# Mutations in a minibinder directed at a DUF6036 domain-containing protein

Target, a DUF6036 domain-containing protein from the Bacteroidota/Chlorobiota group: MLSNEFKEFARLLNDQKVEYLLVGGYAVVLYGYVRYTGDIDFWINPTKKNAAKVVEVLNDFGFGSLDLGVEDFTKEDQIIQLGYPPNRIDIITSVTGLTFSDSYSNRNSFTIEGVAIQTISLEDLKKNKKASGRYKDLDDLENL

Starting minibinder, 69 residues: NNYKIKFIIATRYSKGKLSVYLMEARAKLAGDDNEDGYVPILSAEIEAEPSEVDAVQEEFMQAAEALLQ

Modelled complex:
């Protein structure tokens, strides 16, 4: 079940044709391991074209006053967080152990409450959890 | 109902620097497409590792809530 804010953000990503992948805890839940997750994680393609679309999404979502630009979304290891748990939206440019182009080619689309959500494959989700290696990540891996 | 006017946290992490913002919701105005959404009213910049980002956000949120009381 997605919050109204999560659904609105995902609709904006889709409307602007942003290349993104749902990763992290919500992806774990979608693949059948139901557990608490305090945020929703969107991994975006860090190209100039895609970054410009992400900037437009942020403006449309009400965060234009942060003056985020294309350069904030074309560098590796960028993290933008909107809100705080349990309703935080995370936008990231890197996922440990993966490259965006490979993972995007293997993506799965889920439709949740009328919203299409582009999601990391189960195989790549497991690869990320193994590479990250924190206790919660290894717990997720055992239950996927 | 005042439930639609709220504060929210935004953070931006890049290259060891974490910027944290307390944002105030503004009502959308008809015909003014530049002034809707959230506006920062308090911010801080902190040197942090990626693993520290969530903890720093929580500390900033707690401090901001104390100031707004």
């Amino acid at each position: 079940m997605l919050s109204n804010e999560f659904k609105e953000f995902a609709r904006l990503l889709n409307d602007q044709k942003v290349e993104y992948l749902l990763v992290g805890g919500y992806a774990v839940v979608l693949y059948g391991y139901v557990r608490y997750t305090g945020d929703i994680d969107f991994w975006i393609n860090p190209t100039k074209k895609n970054a410009a679309k992400v900037v437009e999404v942020l403006n449309d979502f009400g965060f234009g006053s942060l003056d985020l630009g294309v350069e904030d979304f074309t560098k590796e290891d960028q993290i933008i967080q909107l809100g705080y748990p349990p309703n935080r939206i995370d936008i990231i440019t890197s996922v440990t152990g993966l490259t965006f182009s490979d993972s995007y080619s293997n993506r799965n689309s889920f439709t949740i409450e009328g919203v299409a959500i582009q999601t990391i494959s189960l195989e790549d989700l497991k690869k990320n959890k193994k590479a990250s290696g924190r206790y919660k990540d290894l717990d997720d891996l055992e239950n996927l | 109902n005042n439930y639609k006017i709220k504060f929210i946290i935004a953070t931006r992490y890049s290259k060891g620097k974490l910027s944290v913002y307390l944002m105030e919701a503004r009502a959308k105005l008809a015909g003014d497409d530049n002034e809707d959404g959230y506006v920062p009213i308090l911010s801080a910049e902190i040197e942090a590792e990626p693993s520290e980002v969530d903890a720093v956000q929580e500390e900033f949120m707690q401090a901001a809530e104390a100031l707004l009381q």

The site centred on a target strand and its neighbouring loops. The binder's second strand ran alongside it, with Ile9, Thr11 and Tyr13 making backbone hydrogen bonds to target Gly83, Gln81 and Ile79, respectively. Around this pairing, the target presented nonpolar surface at Phe63, Leu66, Leu68, Ile80 and Tyr84, and charges at Asp72 and Arg88.

Both structures and outcomes were computed, and none came from an assay. Each trial mutated the baseline, the best binder so far, and was compared with it.

## Trial 1

Glutamine was put in place of Asp54, a residue of the binder's first helix that hydrogen-bonded to target Gln81 and formed a salt bridge with target Arg88. In this variant, the binder's predicted hold was much weaker. No reliable binding arrangement emerged, possibly because a neutral amide could not replace the charge pairing.

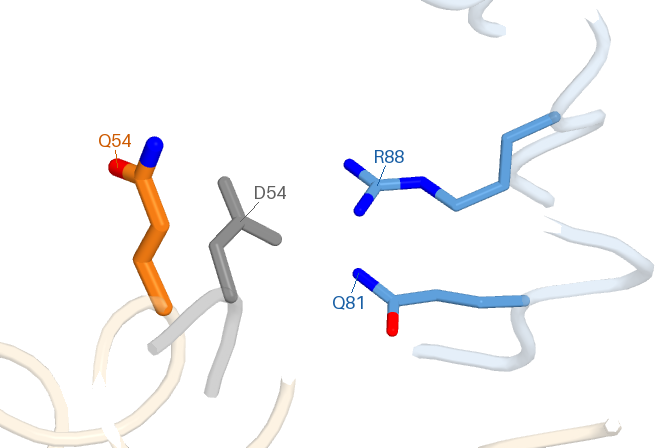
Glutamine (orange) in place of Asp54 (gray), overlaid on the baseline pose, with target Gln81 and Arg88 (blue). In every panel, a dashed line is a polar contact in that particular model; the text follows the consensus of the predictions, so the two can differ.

## Trial 2

This trial combined tyrosine in place of Arg12 with serine in place of Gly37. Arg12, on the second strand, formed a salt bridge with target Asp72 and lay against Leu68 and Ile80, while loop residue Gly37 grazed target Gly62. The modelled interaction suffered. The binder's placement became uncertain; loss of the salt bridge was a plausible cause, but neither mutation was tested alone.

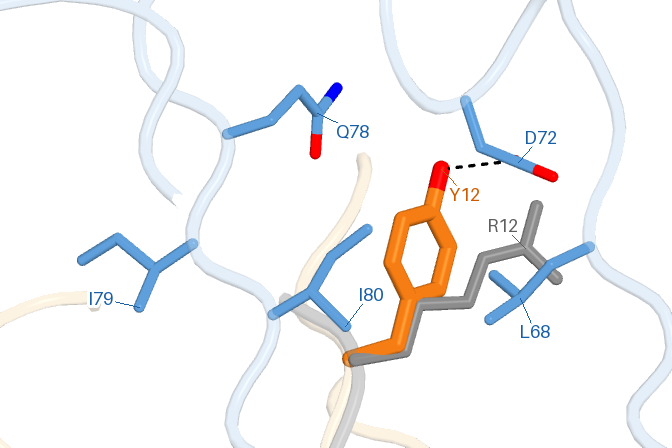
Tyrosine in place of Arg12, with target Leu68, Asp72 and Ile80.

## Trial 3

Leucine went in place of Val39, a fourth-strand residue in marginal contact with target Ser65. Once it was introduced, the predicted interaction persisted essentially unaltered, and the baseline was kept. Leucine also only brushed Ser65, although binder Tyr38 gained contact with target Gly62. The position seemed too peripheral for a conservative mutation to matter.

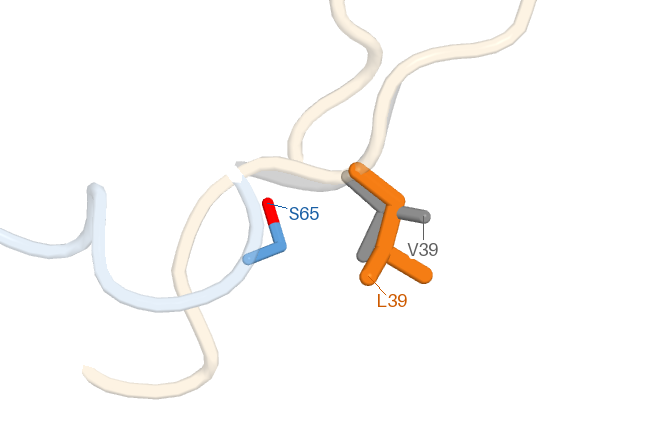
Leucine in place of Val39, with target Ser65.

## Trial 4

Histidine was tried in place of Tyr38, a loop residue that rested on target Phe63 and hydrogen-bonded through its backbone to target Gly62 and Ser65. The prediction was that this weakened binding. The new contacts could not be assigned, but a smaller, more polar ring may have covered Phe63 less well.

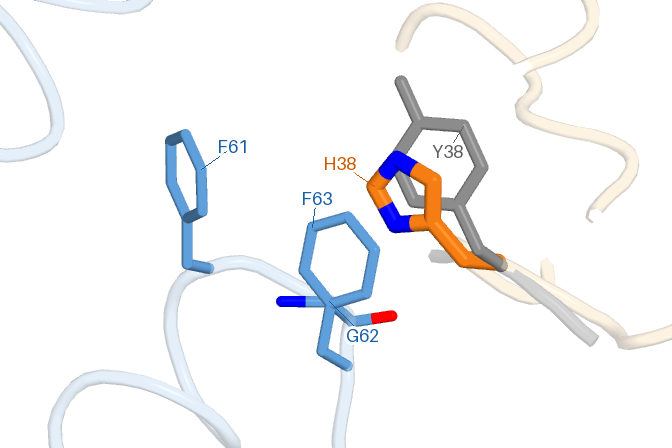
Histidine in place of Tyr38, with target Phe61, Gly62 and Phe63.

## Trial 5

Glycine in place of Asp54 removed the side chain that engaged target Gln81 and Arg88. The binder's computed hold was far weaker, and no dependable pose was found. Glycine can destabilize a helix, but the similar result with glutamine pointed to the missing negative charge.

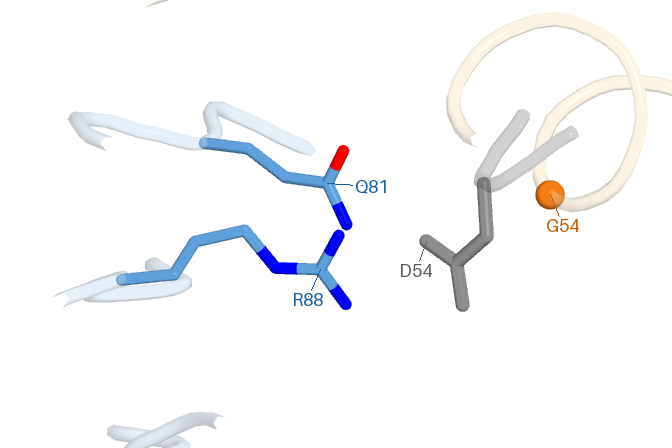
Glycine in place of Asp54, with target Gln81 and Arg88.

## Trial 6

Proline was put in place of Ser19, which lay in the loop between the second and third strands and had no lasting contact with the target. The predicted interaction benefited greatly, and the variant became the baseline.

Proline made no lasting contact either, but the pose shifted. Binder Ile8, Tyr13 and Lys15 gained packing against target Leu66, Gln81 and Asp77, respectively. Meanwhile, Ile8 left target Gly83, Arg12 left target Leu68, and Thr11 lost a side-chain hydrogen bond to target Gln81. Proline restricts the backbone and may have set the loop so that the adjoining strands fitted better.

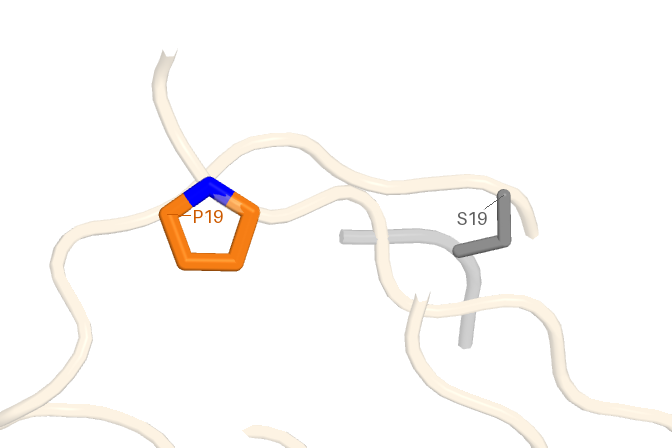
Proline in place of Ser19, with the earlier binder overlaid on the new pose and no target residue near enough to draw.

## Trial 7

Lysines were introduced in place of Glu24 and Arg26 on the third strand. Glu24 hydrogen-bonded to target Ser65, which Arg26 scarcely reached. With both in place, the modelled interaction stayed about the same, and neither was retained. Lys24 lay against Ser65 and bonded to its backbone, suggesting that either charge could serve if a hydrogen bond remained.

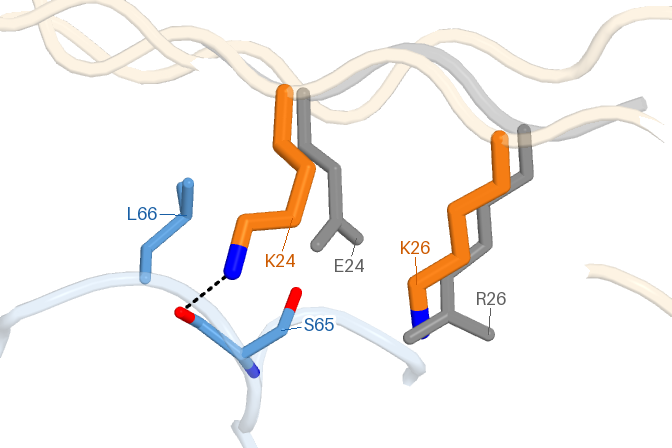
Lysines in place of Glu24 and Arg26, with target Ser65 and Leu66.

## Trial 8

Phenylalanine went in place of Glu24, the hydrogen-bonding partner of target Ser65. This mutation was predicted to weaken binding. The ring rested on Ser65 without a hydrogen bond, probably a poor exchange beside a small polar residue.

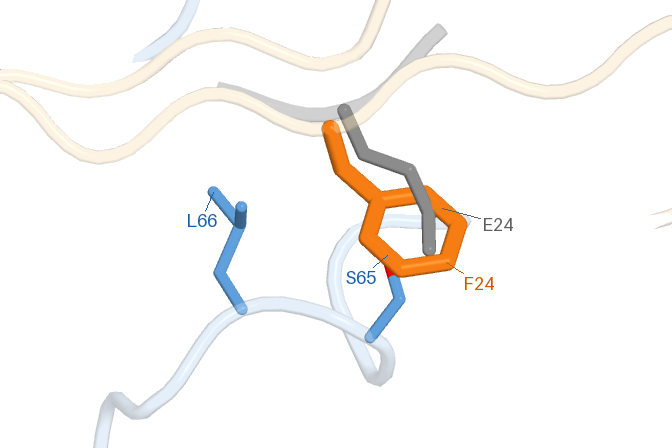
Phenylalanine in place of Glu24, with target Ser65 and Leu66.

## Trial 9

Tyrosine was tried in place of Val53, a helix residue that only just reached target Arg88. In this variant, the binder's predicted hold was stronger, and the mutation was carried forward. Tyr53 packed against target Pro85 and hydrogen-bonded to Arg88. Its ring and hydroxyl apparently spanned a gap that valine could not.

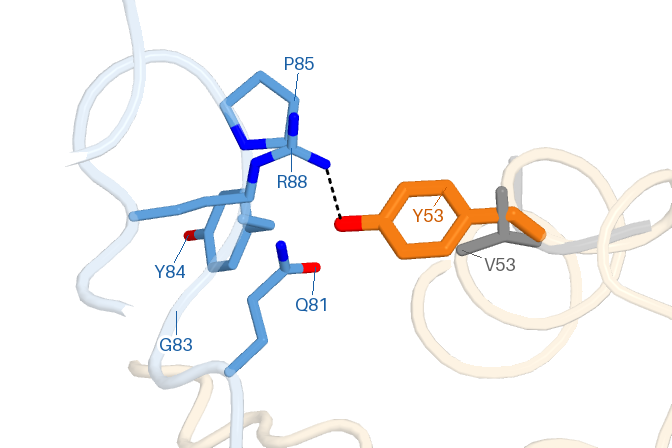
Tyrosine in place of Val53, with target Tyr84, Pro85 and Arg88.

## Trial 10

The second strand received threonine in place of Ala10 and asparagine in place of Arg12. Ala10 touched target Leu82, while Arg12 paired with target Asp72 and lay against Ile80. The computed interaction suffered severely. The binder could not be placed reliably. Asparagine lacks arginine's charge and reach, and threonine may have crowded the interface, but their effects were not separated.

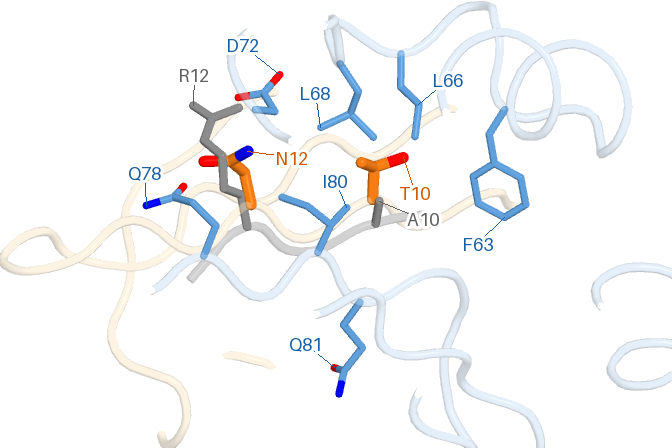
Threonine in place of Ala10 and asparagine in place of Arg12, overlaid on the baseline pose, with target Phe63, Asp72 and Ile80.

## Trial 11

Glycine was put in place of Phe7, a loop residue in glancing contact with target Tyr84. Once it was introduced, the predicted interaction weakened. The glancing contact remained and binder Ile9 gained packing against target Gly83. However, Ala10 lost contact with target Leu82, and Lys15 and Tyr53 lost hydrogen bonds to target Asp77 and Arg88. A more flexible loop may have loosened the wider interface.

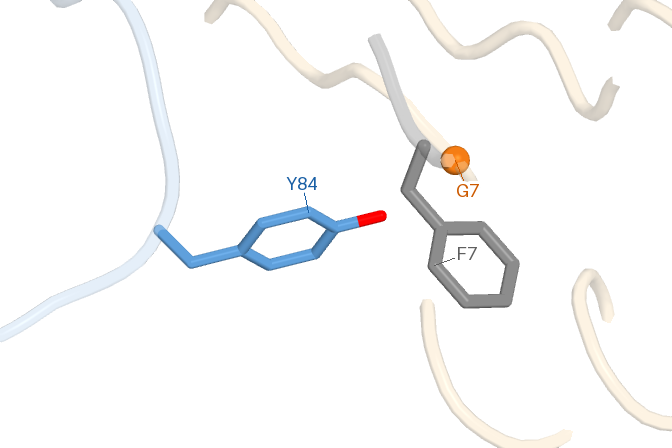
Glycine in place of Phe7, with target Tyr84.

## Trial 12

Alanine in place of Ser14 accompanied phenylalanine in place of Tyr53. Ser14, on the second strand, hydrogen-bonded to target Gln78, and Tyr53 engaged target Pro85 and Arg88. The prediction was that the pair greatly weakened binding.

Ala14 only skimmed target Asp77 and Gln78, Phe53 held no consistent contact, and Lys15 lost its backbone bond to Asp77. New contacts from Ala10 to target Phe63 and from Arg12 to target Asp67 and Asp72 did not compensate. Either missing hydroxyl, or both, could have been responsible.

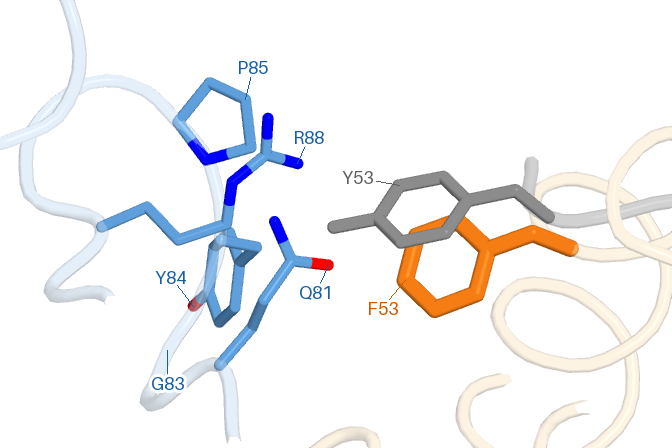
Phenylalanine in place of Tyr53, with target Tyr84, Pro85 and Arg88.

## Trial 13

Arginine went in place of Tyr13, which paired with the backbone of target Ile79 and lay across Ile79 and Gln81. The binder's modelled hold was weaker. Arg13 kept the backbone bond but not the packing, and binder Tyr53 lost contact with target Pro85. A flat ring appeared to cover this strand better than a flexible, charged side chain.

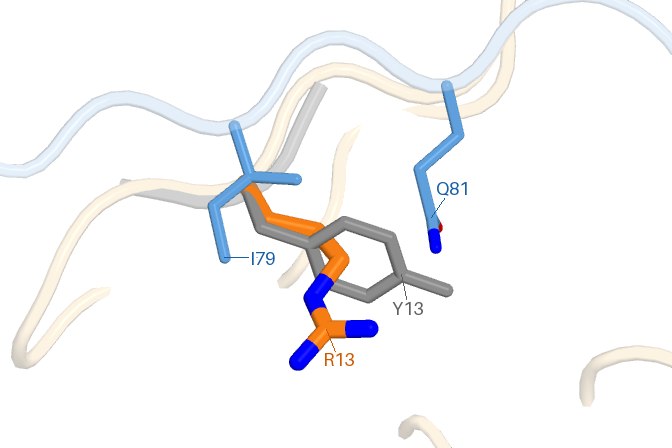
Arginine in place of Tyr13, with target Ile79 and Gln81.

## Trial 14

This trial combined proline in place of Ile8 with isoleucine in place of Gln57. Ile8, just before the second strand, contacted target Phe63 and Leu66; Gln57, in the helix, by now only grazed target Tyr84. The predicted interaction benefited, and both mutations entered the baseline.

Pro8 kept only the Phe63 contact, Ile57 still grazed Tyr84, and Lys15 lost its backbone bond to target Asp77. These contacts did not explain the gain, and neither mutation could be credited alone.

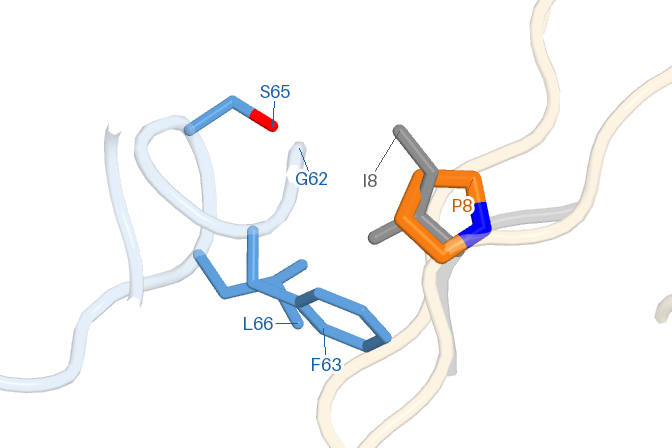
Proline in place of Ile8, with target Phe63 and Leu66.

## Trial 15

Glutamate was put in place of Arg12, the partner of target Asp72 and Ile80, and methionine in place of Glu24, the partner of target Ser65. Once both were introduced, the computed interaction weakened sharply. No well-defined complex resulted. Repulsion from Asp72 and loss of the Ser65 hydrogen bond were both possible causes.

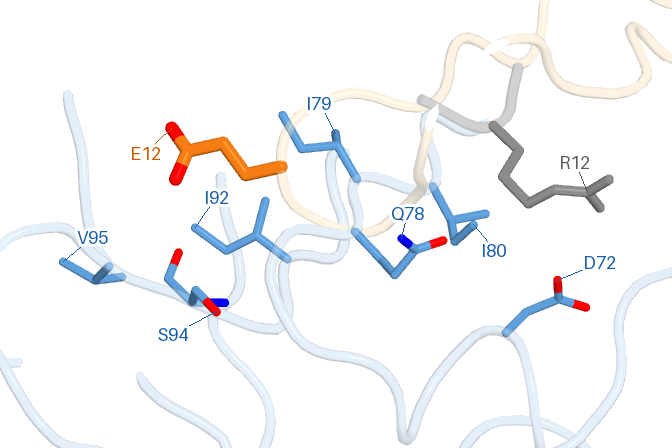
Glutamate in place of Arg12, overlaid on the baseline pose, with target Asp72, Gln78 and Ile80.

## Trial 16

Valine was restored in place of Tyr53, which contacted target Pro85 and Arg88. The reversal was predicted to weaken binding. Valine hardly reached Arg88, and binder Ala10 and Leu22 lost contact with target Leu82 and Leu68, respectively. Together with trial 9, this suggested that tyrosine's reach mattered in both backgrounds.

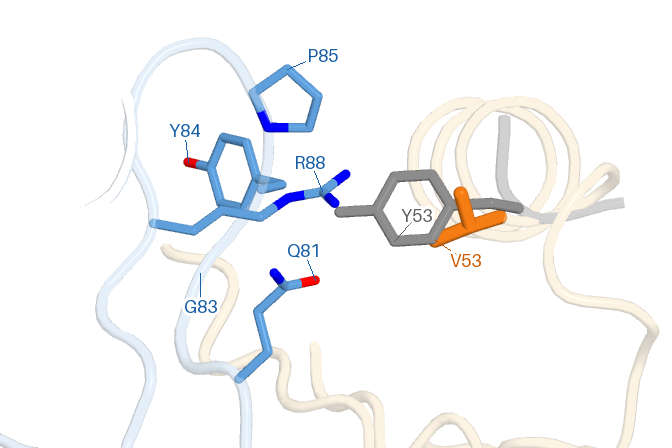
Valine in place of Tyr53, with target Tyr84, Pro85 and Arg88.

## Trial 17

Aspartate in place of Tyr13 was paired with glycine in place of Leu22. Tyr13 covered target Ile79 and Gln81, while Leu22, on the third strand, sat against target Leu66, Asp67 and Leu68. The binder's predicted hold was far weaker, and its position was left unresolved. Removing both large side chains probably cost packing and may have destabilized the sheet.

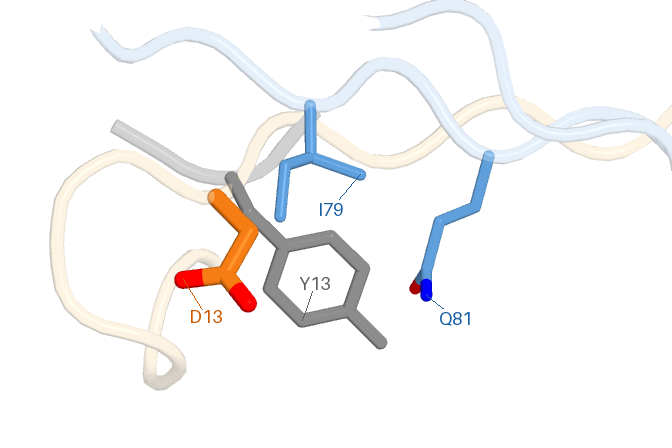
Aspartate in place of Tyr13, with target Ile79 and Gln81.

## Trial 18

Glutamate went in place of Arg12, which contacted target Asp72 and Ile80, and phenylalanine in place of Tyr53, which contacted target Pro85 and Arg88. The modelled interaction suffered greatly.

Glu12 hydrogen-bonded to target Gln78 but brought a negative charge close to Asp72. Phe53 lay against target Tyr84 and Pro85 without bonding to Arg88, and Ala10 lost contact with target Leu82. Charge repulsion and the missing hydroxyl may both have contributed.

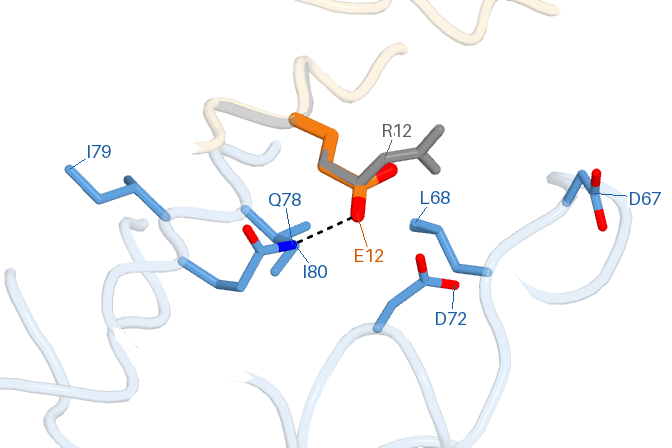
Glutamate in place of Arg12, with target Asp72, Gln78 and Ile80.

## Final design

The best design came from trial 14 and carried proline in place of both Ile8 and Ser19, tyrosine in place of Val53 and isoleucine in place of Gln57. Its predicted binding was far better than that of the starting design, and its interface was modelled with confidence.

Final sequence: NNYKIKFPIATRYSKGKLPVYLMEARAKLAGDDNEDGYVPILSAEIEAEPSEYDAVIEEFMQAAEALLQ

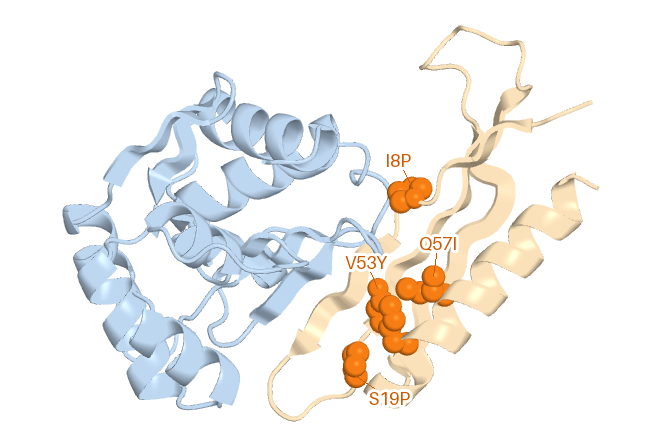
The final complex, with the target in pale blue, the binder in pale orange and the mutated side chains as orange spheres.

## What the predictions favored

The predictions favored a binder strand paired through positions 9, 11 and 13 with the target backbone from Ile79 to Gly83. On that strand, they favored an aromatic ring at 13 over target Ile79 and Gln81. Arginine at 12, facing target Asp72, also appeared preferred, as did alanine at 10, serine at 14 and, on the next strand, leucine at 22, although each was mutated only in combination.

Elsewhere, they favored tyrosine at 53 to reach target Pro85 and Arg88, a hydrogen-bonding side chain at 24 for target Ser65, and proline at 19, away from the interface. Proline at 8 and isoleucine at 57 helped as a pair. Binder Asp54 and Tyr38 mattered in the starting pose, though neither was among the final contacts.

The mutations to avoid, according to the predictions, were those that removed the acid at 54, put glycine at 7, phenylalanine at 24 or histidine at 38, or took the ring from 13 or 53. Combinations that placed an acid opposite target Asp72 or removed the hydroxyl at 53 were also strongly disfavored.